# Reworking a minibinder for a Stephania PPR protein

The target was a PROP1-like PPR domain-containing protein from Stephania.

Target sequence, possibly a single domain: MELNNHTKEITEKNKKKKKTLTLEAQLMYDLGTCSKSNDLSRALSLYDDAISRNLRLNHNHFNTLLYICSNSLTSAPNSTKTSTIDKGFGIFDRMIAQGINPTEAAITAVARLAAAKGTATWRSNW

Starting minibinder: DLKEALKKLKKALKNDDMVEIIRQLRKIISLTYESPEFKDLFERFQKIASNPDANIKDLKEIAKEFVDVLD

Structure prediction before any mutation:
Amino acid sequence: MELNNHTKEITEKNKKKKKTLTLEAQLMYDLGTCSKSNDLSRALSLYDDAISRNLRLNHNHFNTLLYICSNSLTSAPNSTKTSTIDKGFGIFDRMIAQGINPTEAAITAVARLAAAKGTATWRSNW
Amino acid sequence: DLKEALKKLKKALKNDDMVEIIRQLRKIISLTYESPEFKDLFERFQKIASNPDANIKDLKEIAKEFVDVLD
């Protein structure tokens, strides 16, 4: 009886660990789909949901999110560009806060966001 | 404030700290984006950042230009 209870407790801990890894892999798959379809709205919803679930994002999650944010600036309406830029900054800040060193691609993606912020007001008035 | 951001940007350039360089460029732009006298600088930054061949060296060079123009 006591041995069976210990085995059951270990099995439940392993189920929780496996569920977390599955959520990370599913998020990576879904973000990849968003990247292919340039679906910023869904990518940001997936990010917000993952954060609300306390899911720890990895390097690939952050890089894909930053790529989608920066790539969507050329097609975004001016009314949503500022919110997209600020959300992308927040994603980058979380990446740094988690101790994940950004790649050159992540840095250039954030640079595109910063540059777009500097020109956003001028373009909306032209 | 802008003086502090420029001081931190100069230090980040000295230390080759790209994360801090980007953070201070974000801050400087947020403080100056409504100032038309910096329009040419911001457009030059946009052109460099949007180039698909852009690299870390190009980003450091434009950051130095921000220091030169704004300091």

All structures and outcomes here were predicted by computer, not measured, and real binding may differ.

## Phe42→Tyr

With Phe42→Tyr in the binder's third helix, predicted binding deteriorated versus the starting design. Both rings rested on the target's Gly118, so the added hydroxyl brought no new partner. Elsewhere, the binder's Val19 and Ala49 lost touch with the target's Phe92 and Ala111, respectively.

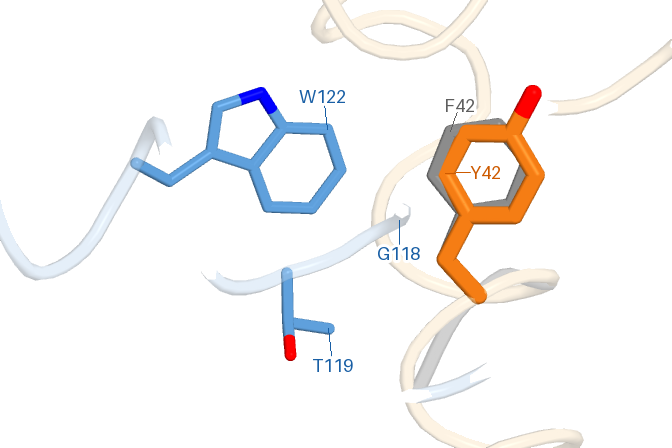
Phe42→Tyr (old side chain gray, new one orange) beside the target's Gly118, Thr119 and Trp122 (blue). Each close-up shows one of several predicted models, with close polar atoms joined by dashes; only those that persist from model to model count as bonds in the text.

## Ile29→Leu, Ser30→Asp, Phe45→Asp and Asn51→Asp

These four replacements were expected to weaken the complex. Leu29 kept isoleucine's partners, Asp30 formed a salt bridge with the target's Lys117, and Asp51 made a backbone hydrogen bond to its Arg112. But where Phe45 had covered the target's Ala111, Ala114 and Ala115, Asp45 reached only Ala115. Putting a charge on that nonpolar patch may have outweighed the gains.

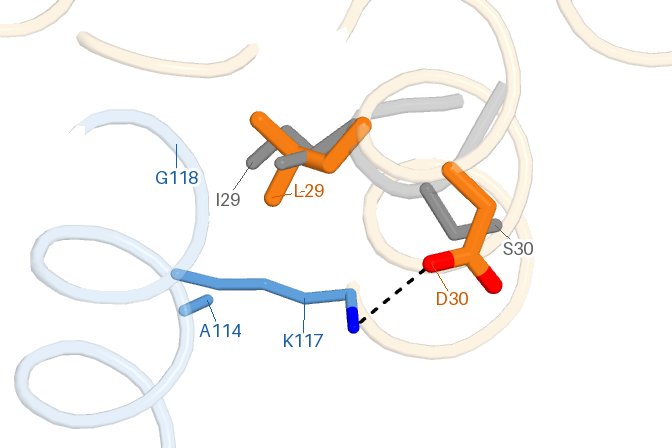
Ile29→Leu and Ser30→Asp with the target's Ala114, Lys117 and Gly118.

## Tyr33→Glu

The modelled interaction of the Tyr33→Glu variant gained strength over the starting design. In this binder loop, tyrosine had packed against the target's Thr121, whereas glutamate only grazed Lys117, Thr121 and Trp122. A negative charge near Lys117 may have helped, but the contacts offered no clear explanation. This became the best design so far.

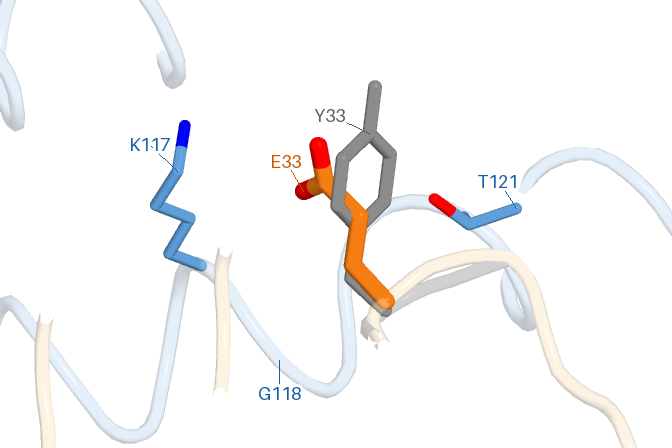
Tyr33→Glu near the target's Lys117, Gly118 and Thr121.

## Ile29→Leu, Phe42→Arg, Gln46→Ile and Ala49→Pro

With this set, predicted binding suffered against the best design so far. Leu29 traded the target's Lys117 for Ala115, Arg42 left Gly118 to hydrogen-bond with the Ala115 backbone, and Ile46 gave up glutamine's bond to Ala116 while making a backbone bond to Arg112. Pro49 lost alanine's hold on the target's Arg112. Proline tends to disturb helices, which made it a plausible cause.

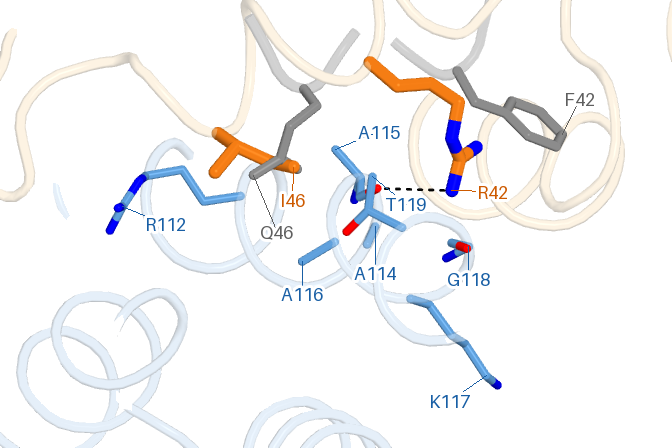
Gln46→Ile and Phe42→Arg along the target's Arg112 and Ala114 through Thr119.

## Ile29→Tyr

After Ile29→Tyr in the binder's second helix, computed binding fell sharply. Tyrosine kept the target's Ala114 and Lys117, added Ala115 and Gly118, and hydrogen-bonded to the Ala114 backbone. However, the binder's Ile22, Phe42 and Gln46 lost their packing on the target's Ala111, Gly118 and Ala115, respectively. The large ring probably won its contacts by crowding out its neighbors.

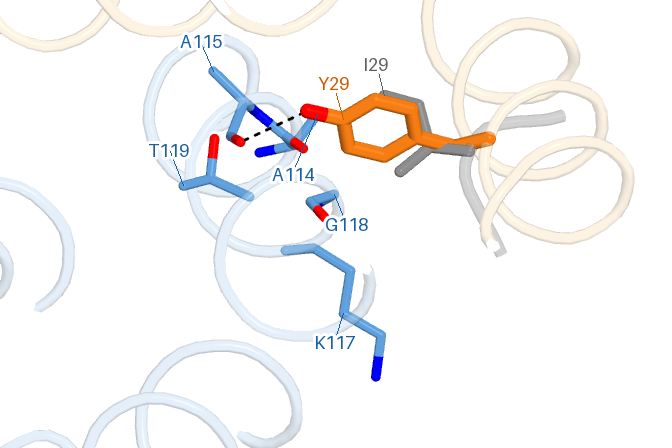
Ile29→Tyr against the target's Ala114, Ala115, Lys117 and Gly118.

## Ala49→Gly

Ala49→Gly, in the third helix, lowered predicted binding versus the best design so far. The backbone hydrogen bond to the target's Arg112 survived, but the packing against it vanished with the methyl group, and the binder's Leu59 slipped off the target's Thr108. That methyl seemed useful, and glycine's flexibility may also have loosened the helix.

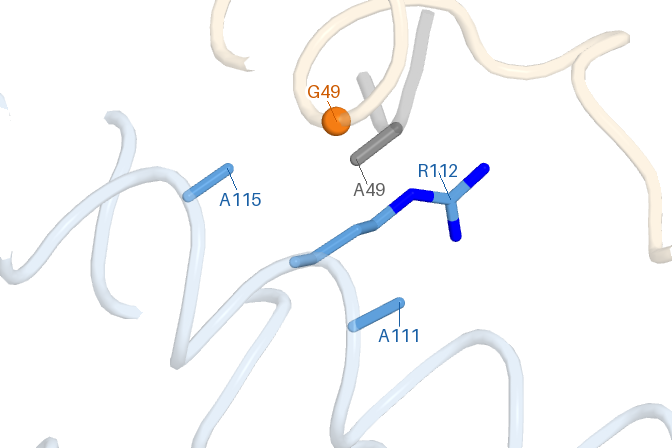
Ala49→Gly facing the target's Ala111, Arg112 and Ala115.

## Glu34→Phe, Lys39→Arg, Phe42→Leu and Ile56→Thr

Together, these replacements were expected to strengthen the complex. In the binder's loop, Glu34 had merely brushed the target's Trp122, whereas Phe34 lay against Thr121, Trp122 and Asn125. In the fourth helix, Thr56 gave up isoleucine's contact with the target's Ile107 but hydrogen-bonded to Glu104. Arg39 kept the target's Trp122 and lost Trp126, while Leu42 stayed on Gly118.

An aromatic ring suits a tryptophan neighbor, and a hydroxyl suits a carboxylate, so either could have contributed, though neither was tested alone. All four were carried forward with Glu33 as the best design so far.

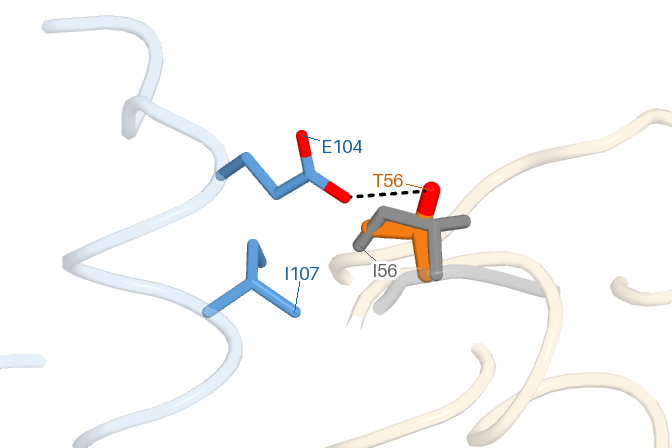
Ile56→Thr beside the target's Glu104 and Ile107.

## Arg26→Gly, Phe34→Glu, Phe45→Met and Asn55→Ser

This variant's predicted interaction was far weaker than that of the best design so far, and the model could not place it reliably. The binder gave up Arg26's salt bridge to the target's Asp93, Phe34's ring beside Trp122 and Phe45's ring on the alanine patch, probably too much at once. Asn55 had been only a fringe contact.

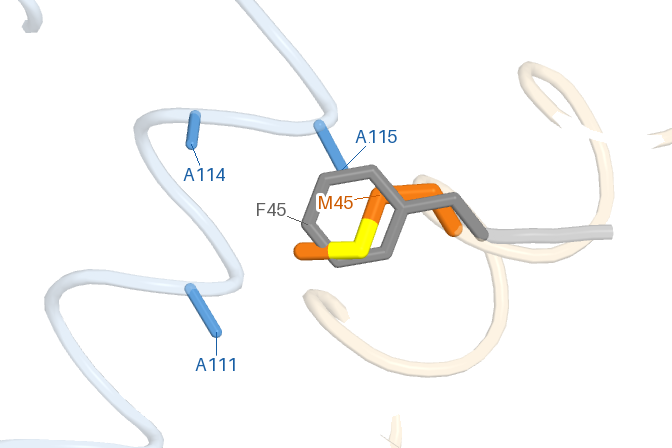
Phe45→Met, overlaid on the earlier design's pose, with the target's Ala111, Ala114 and Ala115.

## Arg23→Ile

For Arg23→Ile, in the second helix, predicted binding was about the same. Arginine had skimmed the target's Ile96, and isoleucine skimmed Phe92 instead. This position apparently sat too far out for a hydrophobic side chain to pay off, and Arg23 stayed.

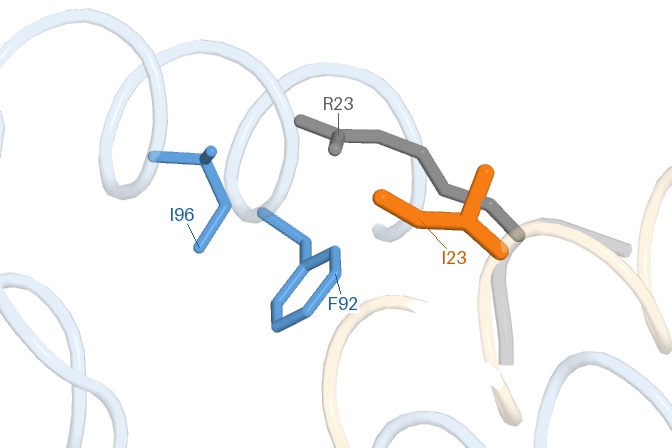
Arg23→Ile near the target's Phe92 and Ile96.

## Met18→Val, Val19→Thr, Phe34→Tyr and Asn55→Ser

Computed binding to the target declined after these replacements. Val18 still met the target's Ile107, and Ser55 remained peripheral. Thr19 held the target's Ile96 but lost Pro102, while Tyr34 held Thr121 but lost Trp122 and Asn125. Both added a hydroxyl where a nonpolar side chain had packed well, which may explain the decline.

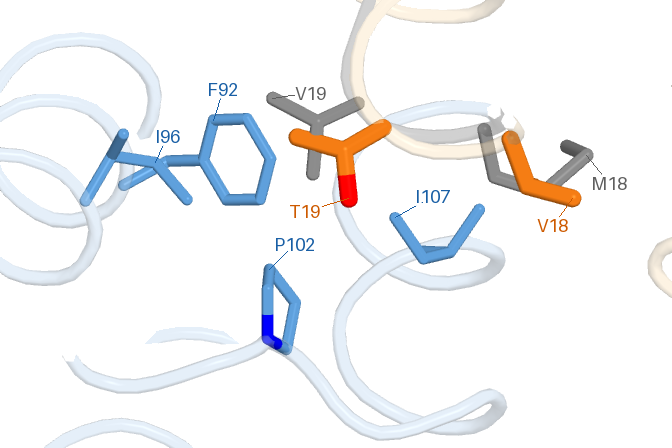
Val19→Thr and Met18→Val with the target's Phe92, Ile96, Pro102 and Ile107.

## Arg23→Leu, Gln46→Arg, Ala49→Asp and Ser50→Gln

Here, predicted binding deteriorated greatly versus the best design so far. Arg46 lost glutamine's hydrogen bond to the target's Thr119 and brought a positive charge close to its Arg123. Asp49 still touched the target's Arg112, but lost the backbone bond and the packing on Ala111. Leu23 and Gln50 contributed little contact. Charge repulsion and a poorer fit at position 49 were the likely costs.

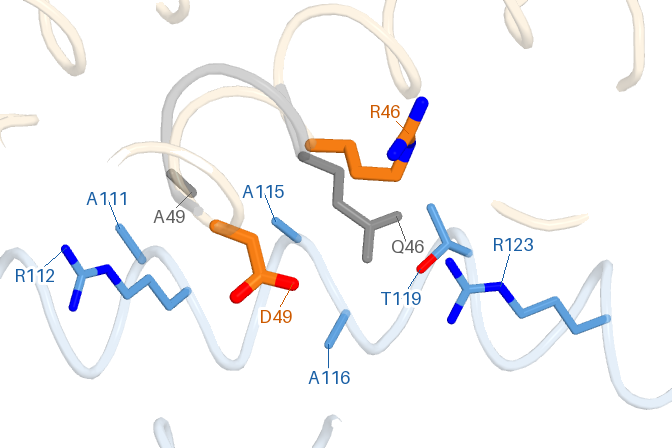
Ala49→Asp and Gln46→Arg with the target's Ala111, Arg112, Thr119 and Arg123.

## Arg39→Met, Phe45→Gln, Gln46→His and Ala49→Thr

These third-helix replacements were expected to weaken the complex severely, and no dependable binding arrangement emerged. The original residues had engaged the target from Ala111 to Trp122. A polar glutamine over the target's alanines and a branched threonine in Ala49's snug spot were reasonable suspects, though there were no new contacts to check.

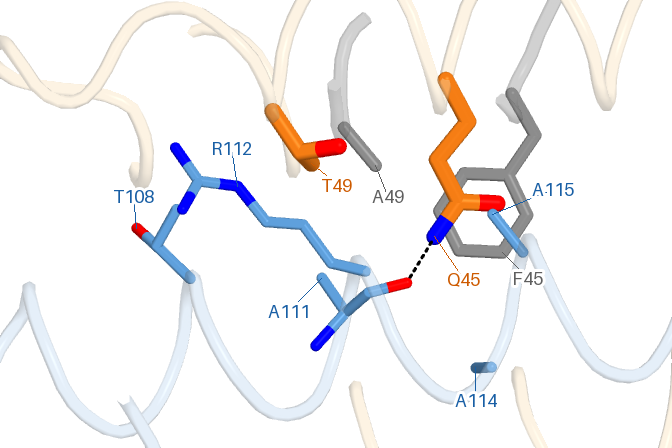
Ala49→Thr and Phe45→Gln with the target's Ala111, Arg112, Ala114 and Ala115.

## Ile22→Ala, Phe34→Leu, Phe45→Tyr and Gln46→Gly

The modelled interaction lost much of its strength in this variant, whose position on the target was also uncertain. In the second helix, Ile22 had packed against the target's Ile107, Val110 and Ala111, a span alanine could hardly fill. Phe34's ring and Gln46's side chain went too, and Tyr45 added a hydroxyl, so no single cause stood out.

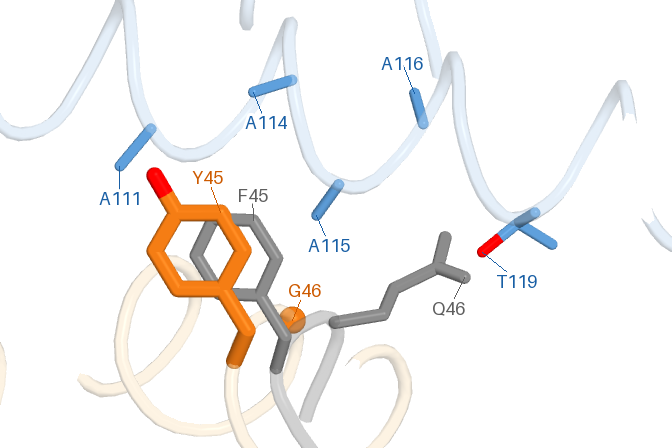
Phe45→Tyr and Gln46→Gly with the target's Ala111, Ala114, Ala115, Ala116 and Thr119.

## Arg26→His, Leu42→Ile, Phe45→Leu and Ser50→Gly

Predicted binding suffered heavily with this combination. His26 stayed on the target's Phe89 but lost the salt bridge to Asp93, which the binder's Arg23 took over. Ile42 came off the target's Gly118, Leu45 reached only Ala115 of the alanine patch, and Gly50 stayed marginal. With a salt bridge still present, thinner packing by the third helix seemed the likelier cause.

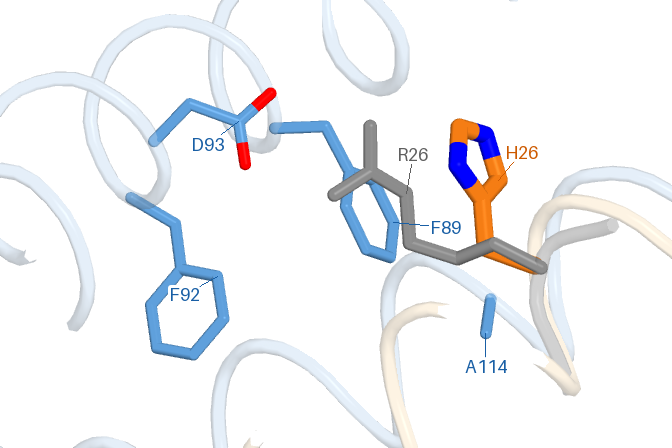
Arg26→His with the target's Phe89, Phe92, Asp93 and Ala114.

## Phe45→Tyr

After Phe45→Tyr alone, computed binding was reduced. Tyrosine covered the same target alanines as phenylalanine and even hydrogen-bonded to the Ala111 backbone. Meanwhile, the binder's Phe34 lost the target's Trp122, and its Gln46 lost the bond to Thr119. Burying a hydroxyl means stripping away its water, and the new bond may not have repaid that cost.

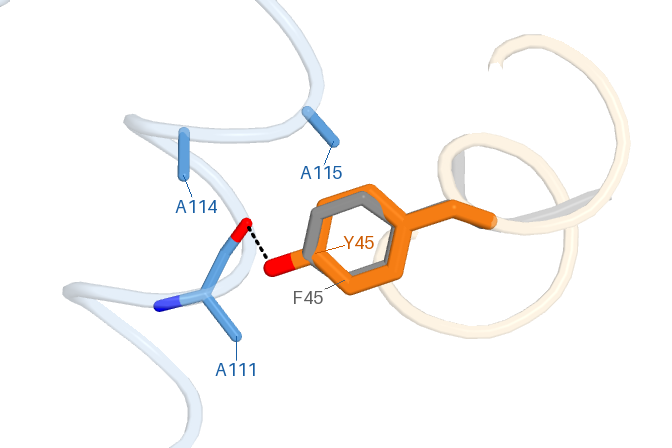
Phe45→Tyr over the target's Ala111, Ala114 and Ala115.

## Glu37→Gln

With Glu37→Gln in the third helix, predicted binding held about steady versus the best design so far. Neither side chain made lasting contact with the target, so the charge here seemed to matter little. The replacement was not kept.

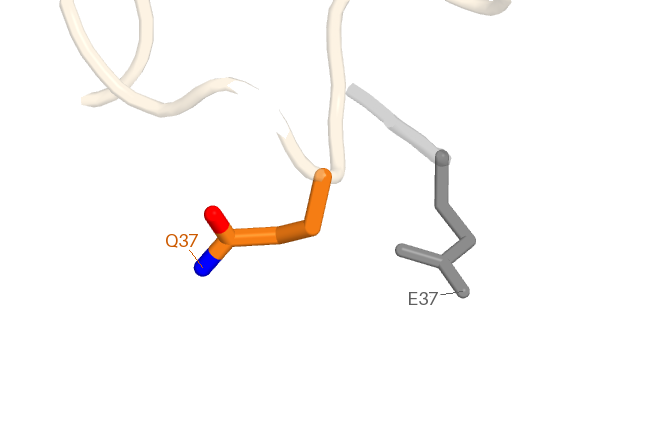
Glu37→Gln, with the old binder overlaid on the new pose and no target residue near enough to draw.

## Arg23→Ala, Arg26→His, Ala49→Val and Leu59→Tyr

This group was expected to weaken the complex greatly, and it yielded no trustworthy pose. It removed both binder arginines that had been able to pair with the target's Asp93. It also enlarged Ala49 and the fourth helix's Leu59, which both sat against the target's Ala111. Lost charge pairing, crowding or both could have been responsible.

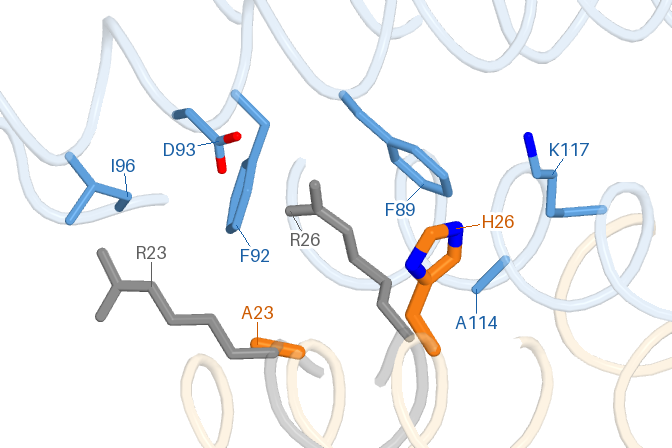
Arg26→His and Arg23→Ala, overlaid on the earlier design's pose, with the target's Phe89, Phe92, Asp93 and Ile96.

## Phe34→Asn, Arg39→Met, Leu42→Gln and Pro52→Glu

This variant's predicted interaction lost strength against the best design so far. Asn34 only grazed the target's Thr121, Trp122 and Asn125, where phenylalanine had packed. Met39 kept the target's Trp122, Gln42 exchanged packing on Gly118 for a hydrogen bond to Trp122, and Glu52 stayed at the margin. The new bond apparently could not make up for the lost nonpolar contact.

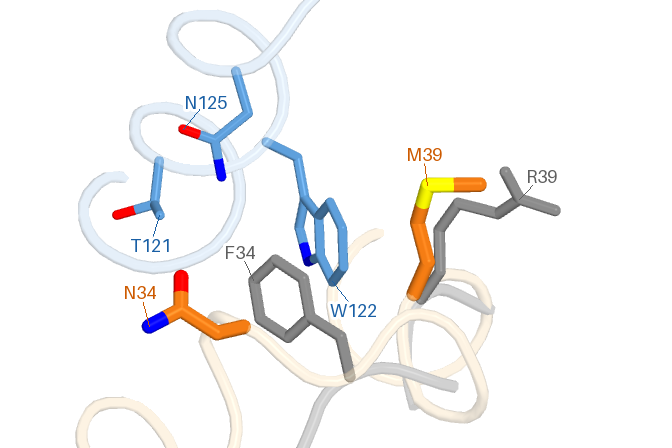
Phe34→Asn and Arg39→Met, with the old binder overlaid on the new pose, beside the target's Thr121, Trp122 and Asn125.

## Arg26→Val, Ile29→Tyr, Phe45→Val and Thr56→Gln

With these replacements, predicted binding suffered badly, and the binder shifted on the target. Val26 lost the salt bridge to the target's Asp93, Val45 no longer reached the alanine patch, and Gln56 left Glu104 for Ile107 and the Pro102 backbone. Tyr29, already costly alone, pressed on the target's Ala114 and Gly118. The shift probably reflected several anchors going together.

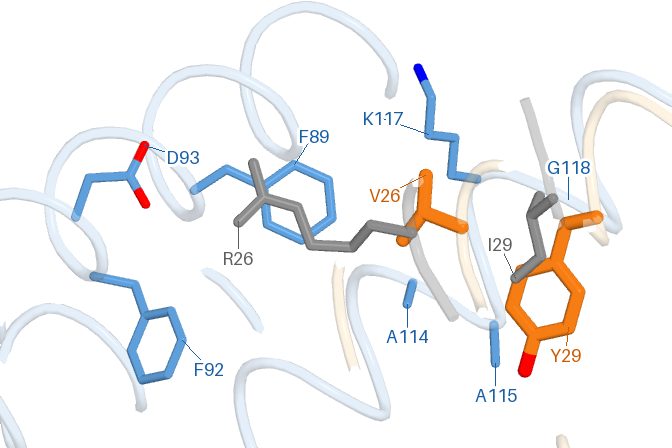
Arg26→Val and Ile29→Tyr with the target's Phe89, Asp93, Ala114 and Gly118.

## The final design and what the target wants

The best design overall carried Tyr33→Glu, Glu34→Phe, Lys39→Arg, Phe42→Leu and Ile56→Thr. It was predicted to bind better than the starting design, with a confidently modelled interface.

Final sequence: DLKEALKKLKKALKNDDMVEIIRQLRKIISLTEFSPEFRDLLERFQKIASNPDANTKDLKEIAKEFVDVLD

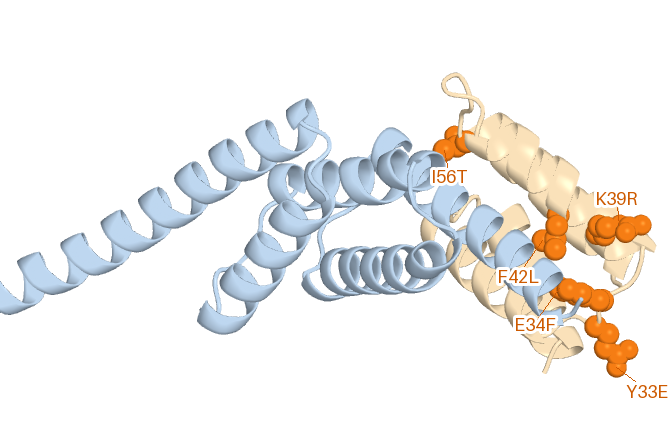
The final complex, with the target in pale blue, the binder in pale orange and side chains that differ from the start as orange spheres.

The predictions favored a nonpolar center, with the binder's Phe45 across the target's Ala111, Ala114 and Ala115. Every variant that replaced it fared worse, including tyrosine alone. Beside it they favored a small alanine at binder position 49, against the target's Ala111 and Arg112. The binder's Met18, Val19, Ile22 and Leu59 extended this hydrophobic surface over the target's Ile96, Pro102, Ile107, Thr108 and Val110.

Around that center, the favored design paired its Arg26 with the target's Asp93, Gln46 with Thr119, and Thr56 with Glu104. Its Phe34 and Arg39 met the target's Trp122, and Leu42 covered Gly118. These preferences came from grouped replacements and are less certain individually. Glutamate beat tyrosine at binder position 33 on its own, while positions 23 and 37 each tolerated a change.

The predictions argued against tyrosine at binder positions 29, 42 and 45, and against glycine at 49. More tentatively, they disfavored larger residues at 49, smaller or charged ones at 45, and a positive charge at 46 near the target's Arg123. Above all, they favored keeping the close nonpolar fit, since new hydrogen bonds and salt bridges repeatedly failed to make up for disturbing it.